Reading a Nanobody Interface on a Thioesterase

The surface this nanobody covers is mostly helical, with tyrosines set among polar and acidic side chains, and with strands and a loop beside it. It belongs to a thioesterase from unclassified Flavobacteriaceae. All structures and binding outcomes here are computed, and none is measured.

Target sequence: MKSYNMTTEVLPEHIDALGHVNNIQYLYWVQYAAHNHWEALIQNIDKPLGVWVVRSHSITYKQAALMGDTLTLKTHVKQSRGVLSERIVEIFNAEQKLLAVCSTQWCYINPINQKPELIPDSILDLFE

Starting nanobody: QVQLVESGGGLVQAGGSLRLSCAASGRISSGAPMAWFRQAPGKEREFVAAVDFLGIAKYADSVKGRFTISRDNAKNTVFLQMNSLKPEDTAVYYCAAQKIITDRLGEEEFAYWGQGTQVTVSS

A model of the two together, with the target as the first chain:
């Protein structure tokens, strides 16, 4: 199964009034990792593709990120069935401590009719 | 194939306003930030404003409070409302979009570029 890593930094605008990274900011990072992994997988594909829409997120916060941290986001697709794909994003600090884990159910959508569409085998193969 | 087409440039007196539009066509991710850059004659191209997929905007200090970036997700279009224009705002304005999302806004982080639209602010 293919994985993708990226880094990002905790900036002052990410910090809420309580001095913690805003919980919604973690979902921005989850989205960045998912987007960038998909773009990397499809970079040489010129044919029309379906689009991904989030059905659900389940995120567990284990340890706070601190202002000025460099974070590593690690992501892979855990499994796919029918129209759904489960993506895992793990967020680590520079000391390799796990800060958060998110499981996202992504639904593959036909962009013309806006309806769920079975994930083609050619797309499933990109994830292996 | 992604194409970005700017419109709305022109000549305006100092203190005036213009609204730039950038229409995106082709396979562009709604999740990727879109931005405006500008280049005055004899100067390097510089960042002006960017907007992410949730509509959160960032601005260069030189335009804060005067310029507003926004996007219309239904039309895949980004706008730049420019108020209180000054002669130093005179430049070619370029629309740009990221392919790989980064938290950096340097011009090297953007994969897609428009042809540019001229804005001229007379004194």
């Amino acid at each position: 199964m293919k994985s993708y890593n990226m880094t990002t930094e905790v900036l002052p605008e990410h910090i809420d009034a309580l001095g913690h990274v805003n919980n919604i900011q973690y979902l921005y990072w989850v989205q960045y990792a998912a987007h960038n992994h998909w773009e990397a997988l499809i970079q040489n594909i010129d044919k029309p593709l379906g689009v991904w829409v989030v059905r659900s997120h389940s995120i567990t916060y284990k340890q706070a990120a601190l202002m000025g941290d460099t974070l590593t986001l690690k992501t892979h697709v855990k499994q796919s069935r029918g129209v759904l794909s489960e993506r895992i994003v793990e967020i680590f600090n520079a000391e390799q401590k796990l800060l958060a884990v998110c499981s996202t159910q992504w639904c593959y959508i036909n962009p013309i009719n806006q309806k769920p569409e079975l994930i083609p085998d050619s797309i499933l193969d990109l994830f292996e | 194939q992604v194409q970005l087409v700017e419109s709305g440039g022109g000549l305006v007196q100092a203190g005036g306003s213009l609204r730039l539009s950038c229409a995106a066509s082709g396979r562009i991710s709604s999740g990727a930030p879109m931005a405006w850059f500008r280049q005055a004659p004899g100067k390097e191209r510089e960042f002006v404003a960017a907007v992410d997929f949730l509509g959160i905007a960032k601005y260069a200090d030189s335009v804060k409070g005067r310029f507003t970036i926004s996007r219309d997700n239904a039309k895949n279009t980004v706008f730049l409302q420019m108020n209180s224009l000054k002669p130093e705002d005179t430049a070619v304005y370029y629309c740009a979009a990221q392919k790989i999302i980064t938290d950096r806004l340097g011009e090297e982080e953007f994969a897609y570029w428009g042809q540019g639209t001229q804005v001229t602010v007379s004194s």

Numbering runs sequentially along each chain, without an antibody scheme. Every replacement is in the binder, and each variant is built on and compared with the current lead, initially the starting nanobody.

Problem. Ile101 in CDR3 rests against target Tyr32 and His35, and its backbone hydrogen-bonds to target Asn36. What does Ile101→Leu do?

Solution. It ranks better and becomes the current lead. Leucine keeps those contacts, while binder Asp52 gains packing and a hydrogen bond with target Tyr28, and binder Asp103 bonds to target Trp29. Moving the side chain's branch outward may let the loops settle more comfortably.

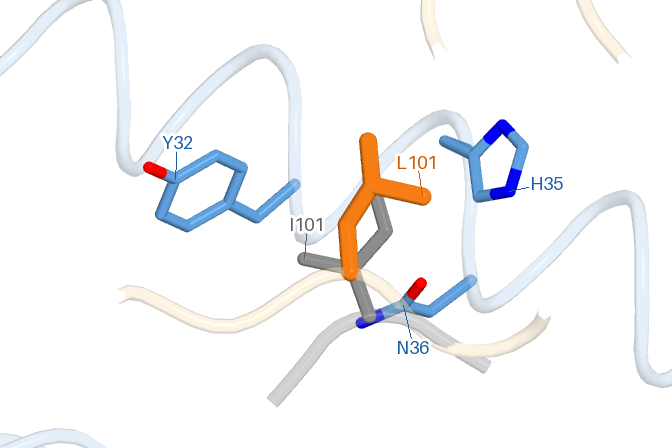
Ile101→Leu, with the old side chain gray, the new one orange, and target Tyr32, His35 and Asn36 blue. These views use one predicted model apiece and draw its polar contacts as dashes; the discussion ignores those that don't recur across predictions.

Problem. Ile56 in CDR2 grazes target Tyr28, while Asp103 in CDR3 hydrogen-bonds to target His14, Trp29 and Tyr32. How do Ile56→Val and Asp103→Thr fare together?

Solution. The pair ranks worse. Valine still grazes the same tyrosine, but threonine keeps only packing against target Tyr32. The lost hydrogen bonds are a plausible cause, though the replacements are not separated.

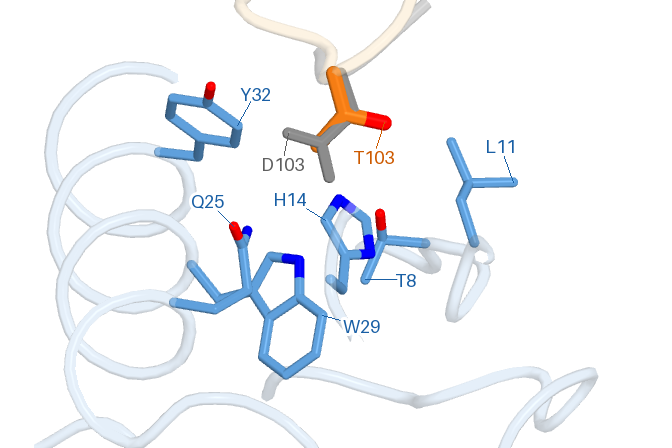
Asp103→Thr beside target His14, Trp29 and Tyr32.

Problem. Phe53 in CDR2 lies against target Tyr28 and Gln31. What follows from adding a hydroxyl with Phe53→Tyr?

Solution. This is expected to hurt. The ring now meets target Gln31 and Tyr32. Binder Ser29 gains a hydrogen bond to target Glu39, but binder Asp52 loses its hold on target Tyr28. Accommodating the hydroxyl seems to draw CDR2 away from that tyrosine.

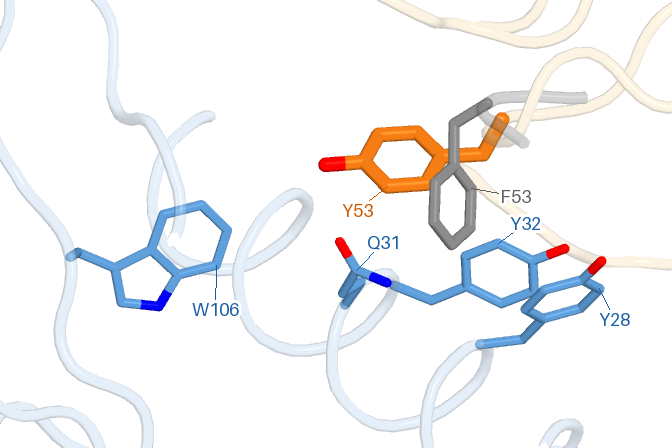
Phe53→Tyr with target Tyr28, Gln31, Tyr32 and Trp106.

Problem. In CDR3, Ile100 leans on target Asn36, and Leu101 on target Tyr32 and His35. What about Ile100→Ser with Leu101→Met?

Solution. The ranking is about the same, so the current lead stays. Serine only brushes the asparagine, methionine preserves leucine's contacts, and binder Arg104 gains a salt bridge to target Glu9. A flexible hydrophobic side chain can apparently stand in at 101, although opposing effects could be cancelling.

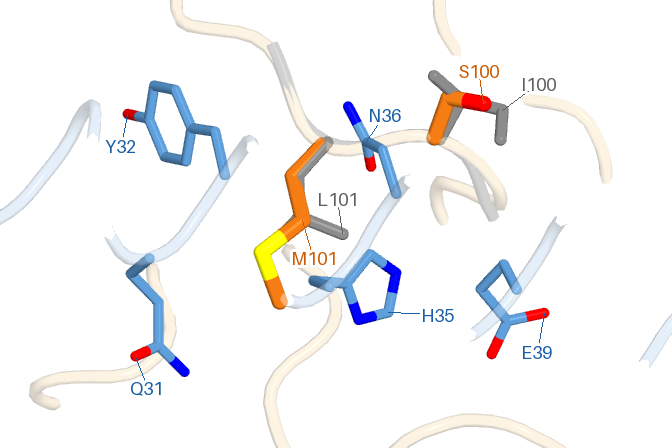
Ile100→Ser and Leu101→Met near target Tyr32, His35 and Asn36.

Problem. Gly31 in CDR1 has no steady partner, and Lys99 in CDR3 hydrogen-bonds through its backbone to target His35. What do Gly31→Leu and Lys99→Arg bring?

Solution. Together they are expected to help, and both enter the current lead. Arginine keeps the backbone bond and adds packing and a salt bridge with target Glu39, which binder Ile100 now touches too. Leucine just skims target Gln31 and Tyr32. Some contacts go, including the bond from binder Asp103 to target Tyr32. Arginine's broad charged group suits a carboxylate and may explain the gain, but neither replacement is tested alone.

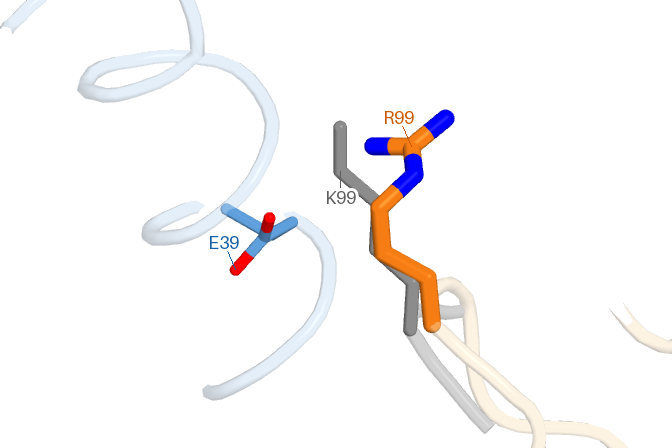
Lys99→Arg next to target Glu39.

Problem. Binder Ile100 now contacts target Asn36 and Glu39, with binder Leu101 still against target Tyr32 and His35. Where does Ile100→Ser plus Leu101→His rank?

Solution. Far worse, and the binder cannot be placed reliably. Serine is tolerated alongside methionine on the earlier lead, so suspicion falls on the polar histidine. Ile100 has since gained a contact, however, and its loss may now matter more.

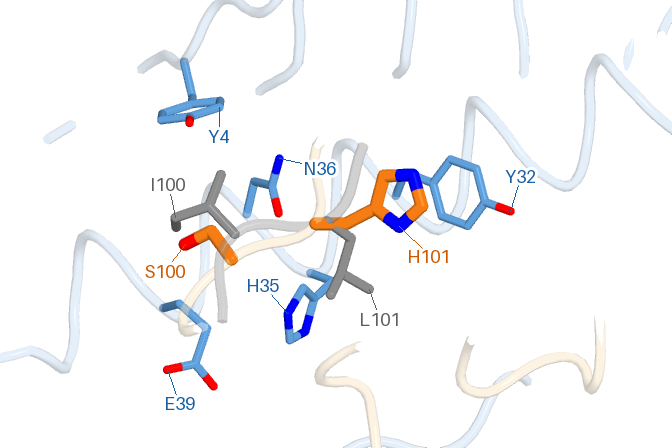
Ile100→Ser and Leu101→His with target Tyr32, His35, Asn36 and Glu39.

Problem. Binder Asp103 now hydrogen-bonds to target Thr8, His14 and Trp29, whereas Ala111, also in CDR3, makes no lasting contact. What happens with Asp103→Phe and Ala111→Asp?

Solution. The variant ranks far worse. Phenylalanine lies against target Tyr32, position 111 stays out of contact, and binder Arg99 gains a bond to the backbone of target Glu39. These additions probably cannot repay the hydrogen bonds that a phenyl ring is unable to make.

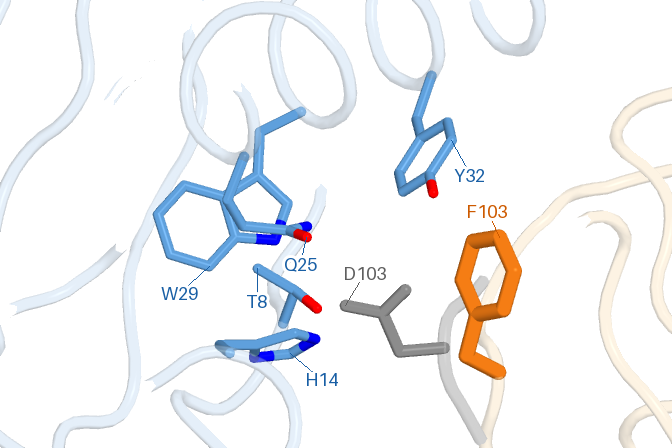
Asp103→Phe among target Thr8, His14, Trp29 and Tyr32.

Problem. Leu54 in CDR2 sits against target Tyr28, and Arg104 in CDR3 brushes target Thr7. How does Leu54→Asp with Arg104→Phe compare?

Solution. It is expected to hurt greatly, and no dependable binding arrangement emerges. A carboxylate is likely a poor substitute for leucine against an aromatic ring, though losing the arginine may also contribute.

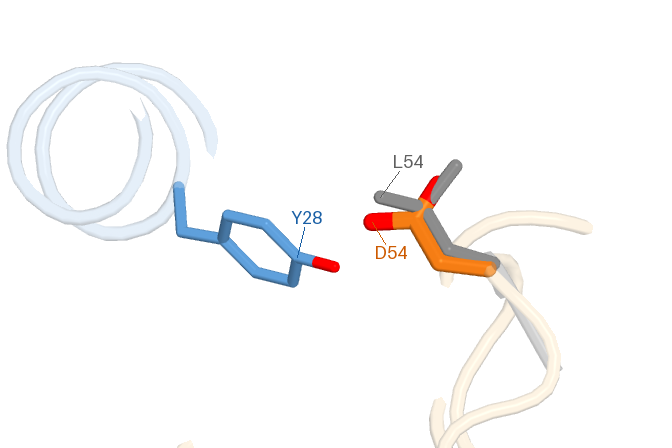
Leu54→Asp beside target Tyr28, laid onto the earlier design's pose.

Problem. Pro33 in CDR1 lightly touches target Tyr32, and binder Leu101 packs against that ring and target His35. What comes of Pro33→Ala with Leu101→Gly?

Solution. This ranks far worse, leaving the binder's position uncertain. Glycine removes the packing side chain and loosens the backbone, either of which could unsettle CDR3. The alanine's share is unknown.

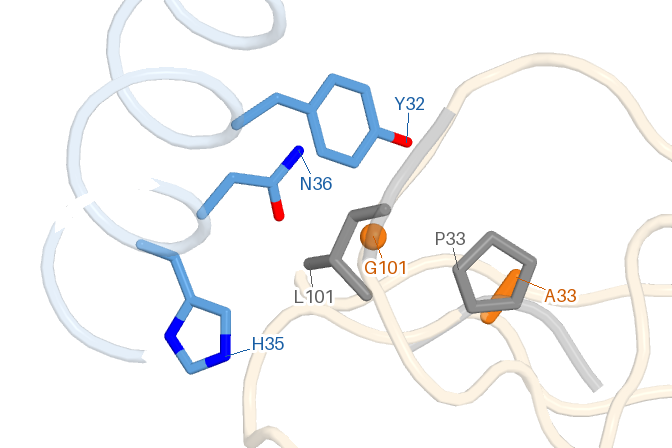
Pro33→Ala and Leu101→Gly near target Tyr32, His35 and Asn36.

Problem. Binder Phe53 rests on target Tyr28, and binder Asp103 bonds to target Thr8, His14 and Trp29. What is the effect of Phe53→Leu with Asp103→Ser?

Solution. The combination is expected to hurt. Leucine only grazes target Tyr32, and serine finds no steady partner. Binder Ile100 slips off target Glu39, although binder Arg99 gains a bond to that residue's backbone. Both smaller side chains may fall short of their former partners.

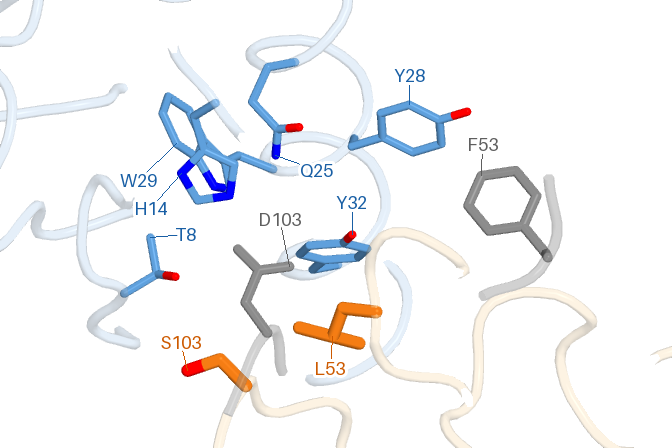
Phe53→Leu and Asp103→Ser with target Thr8, His14, Tyr28, Trp29 and Tyr32.

Problem. In CDR3, Ile100 packs against target Asn36 and Glu39, while Thr102 skims target Tyr32. How do Ile100→Arg and Thr102→Met fare?

Solution. They rank far worse. The new arginine merely brushes target Tyr4 and Asn36, and methionine does the same at target Met6, Thr7 and Tyr32. Binder Asp103 gains packing with target His14, but binder Arg99 loses its packing with target Glu39. Adjacent arginines may disturb the fit, and a nearby acid evidently does not guarantee a new salt bridge.

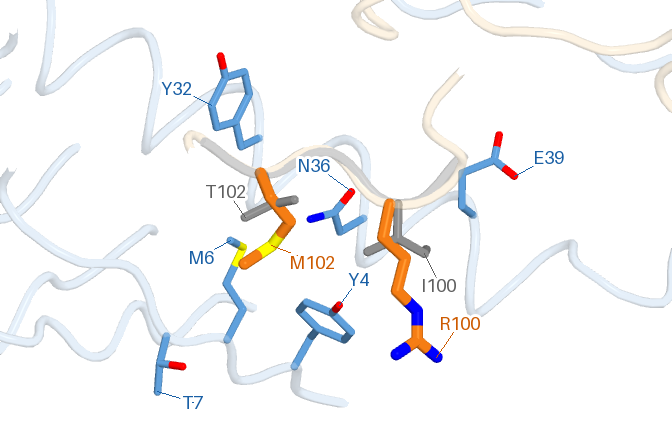
Ile100→Arg and Thr102→Met beside target Tyr4, Met6, Thr7, Tyr32, Asn36 and Glu39.

Problem. Binder Leu101 lies against target Tyr32 and His35, and Tyr112 in CDR3 just reaches target Glu39. What about Leu101→Asp with Tyr112→Val?

Solution. The pair is expected to hurt badly and yields no trustworthy pose. Burying a charge against the rings is probably costly, in keeping with a hydrophobic preference at 101, but the valine cannot be cleared.

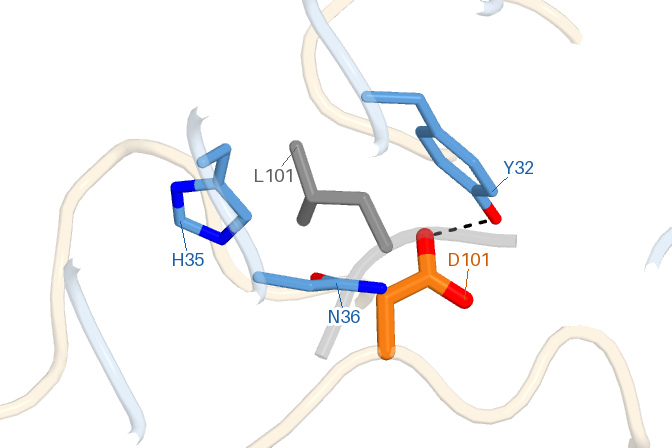
Leu101→Asp with target Tyr32, His35 and Asn36.

Problem. Arg27 in CDR1 makes glancing contact with target Ile42, Ile45, Lys47 and Leu49, as binder Thr102 does with target Tyr32. What do Arg27→Asp and Thr102→Val do?

Solution. The variant ranks far worse, with no reliable placement. Such light contacts do not explain so large a drop. Perhaps a short acid suits that largely hydrophobic patch poorly, or the threonine hydroxyl helps shape CDR3.

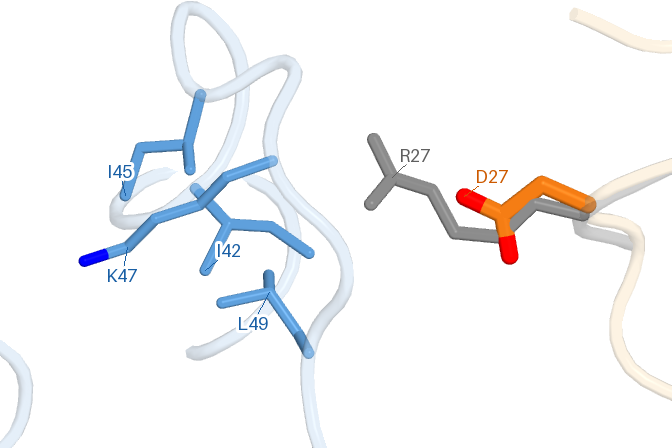
Arg27→Asp laid onto the earlier design's pose, near target Ile42, Ile45, Lys47 and Leu49.

Problem. Binder Asp103 still bonds to target Thr8, His14 and Trp29. What does Asp103→Phe do by itself?

Solution. Alone it ranks far worse, and the complex has no convincing arrangement. This replacement is therefore enough for a large drop without Ala111→Asp. A bulky nonpolar ring likely fits badly among these hydrogen-bonding groups.

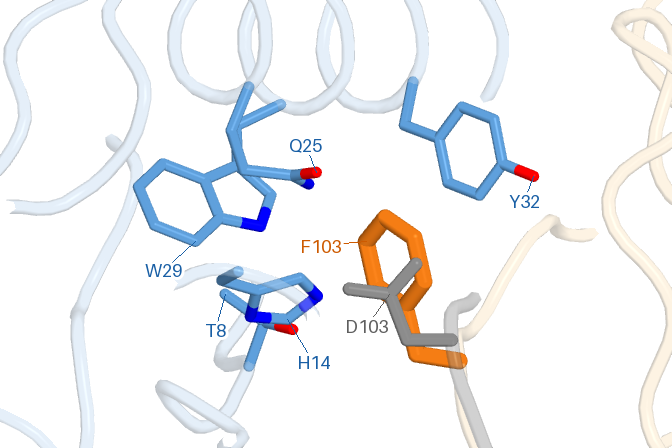
Asp103→Phe beside target Thr8, His14, Gln25, Trp29 and Tyr32.

Problem. With the same target partners, Thr8, His14 and Trp29, what happens when Asp103→Asn keeps the shape but removes the charge?

Solution. It is expected to hurt. Asparagine only grazes target Thr8 and Glu9, and binder Ile100 loses its packing with target Glu39. In this lead, the site seems to prefer a carboxylate, whose oxygens both accept hydrogen bonds, over an amide.

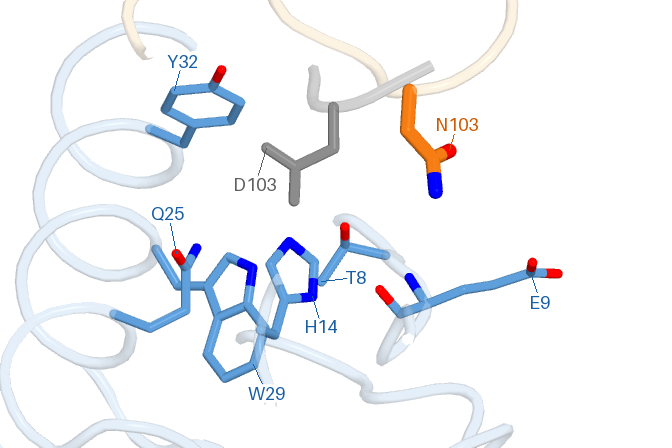
Asp103→Asn among target Thr8, Glu9, His14 and Trp29.

Problem. Binder Pro33 brushes target Tyr32, and binder Ala111 has no steady contact. Where does Pro33→Thr with Ala111→Asp rank?

Solution. Far better, and this becomes the current lead. Neither new side chain holds the target steadily, yet the interface shifts. Binder Ser30 bonds to target Glu39, binder Ala32 packs against target His35, and binder Asp52 bonds to target Tyr32. Meanwhile binder Phe53, Lys58 and Leu101 lose contacts with target Tyr28, Glu13 and His35, respectively. Removing proline's backbone constraint may let CDR1 reseat, but the gain belongs to the pair.

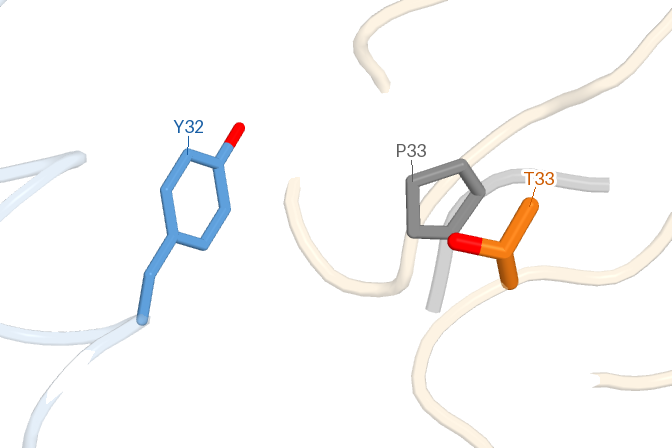
Pro33→Thr next to target Tyr32.

Problem. In this arrangement, binder Asp103 packs against and bonds to target Thr8, and bonds to the backbone of target Glu9. What does Asp103→Ser do here?

Solution. The ranking is essentially unchanged, and the current lead keeps aspartate. Serine barely reaches target Thr8, and target Glu39 loses its bond from binder Ser30 and its packing with binder Arg99. A new salt bridge from binder Arg104 to target Glu9 may compensate. The value of aspartate at 103 seems to depend on its surroundings.

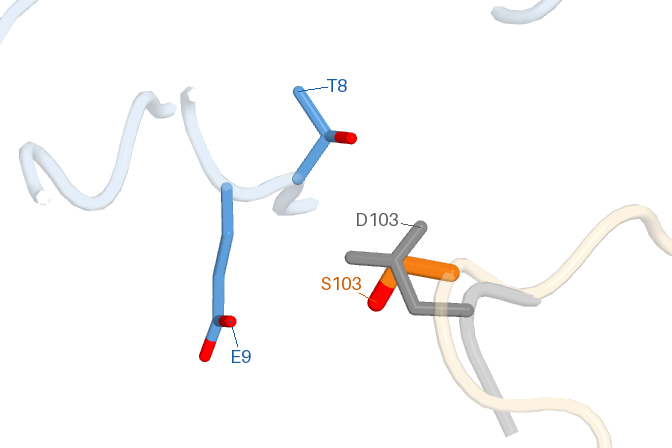
Asp103→Ser with target Thr8 and Glu9.

The best design overall carries Gly31→Leu, Pro33→Thr, Lys99→Arg, Ile101→Leu and Ala111→Asp. It ranks far better than the start, and its interface is predicted with confidence.

Final nanobody: QVQLVESGGGLVQAGGSLRLSCAASGRISSLATMAWFRQAPGKEREFVAAVDFLGIAKYADSVKGRFTISRDNAKNTVFLQMNSLKPEDTAVYYCAAQRILTDRLGEEEFDYWGQGTQVTVSS

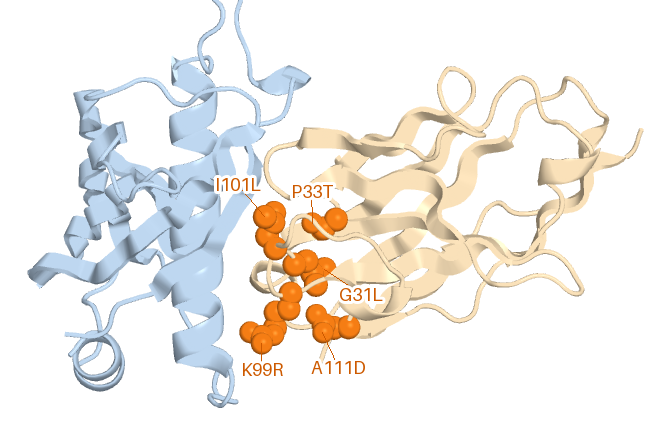
The final complex, with the target pale blue, the binder pale orange and side chains that differ from the start as orange spheres.

What, then, does this target want? The predictions favor hydrophobic cover for its helical face. Binder Phe53, Leu54 and Ile56 together cover target Tyr28, Gln31, Tyr32 and His35, with binder Asp52 bonding to Tyr32. At binder position 101 they favor leucine, or perhaps methionine, against target Tyr32, with the backbone bonded to target Asn36. Target Glu39 is met by a salt bridge from binder Arg99, packing from Ile100 and a hydrogen bond from Ser30, while binder Arg27 bonds to the backbone of target Ile45.

At binder position 103 the predictions favor aspartate, with serine tolerated in the final setting, and they favor Thr33 with Asp111 although neither makes steady contact. They disfavor tyrosine at 53 and phenylalanine or asparagine at 103. On the weaker evidence of paired replacements, they also argue against glycine, histidine or aspartate at 101, arginine at 100, and acids at 27 or 54.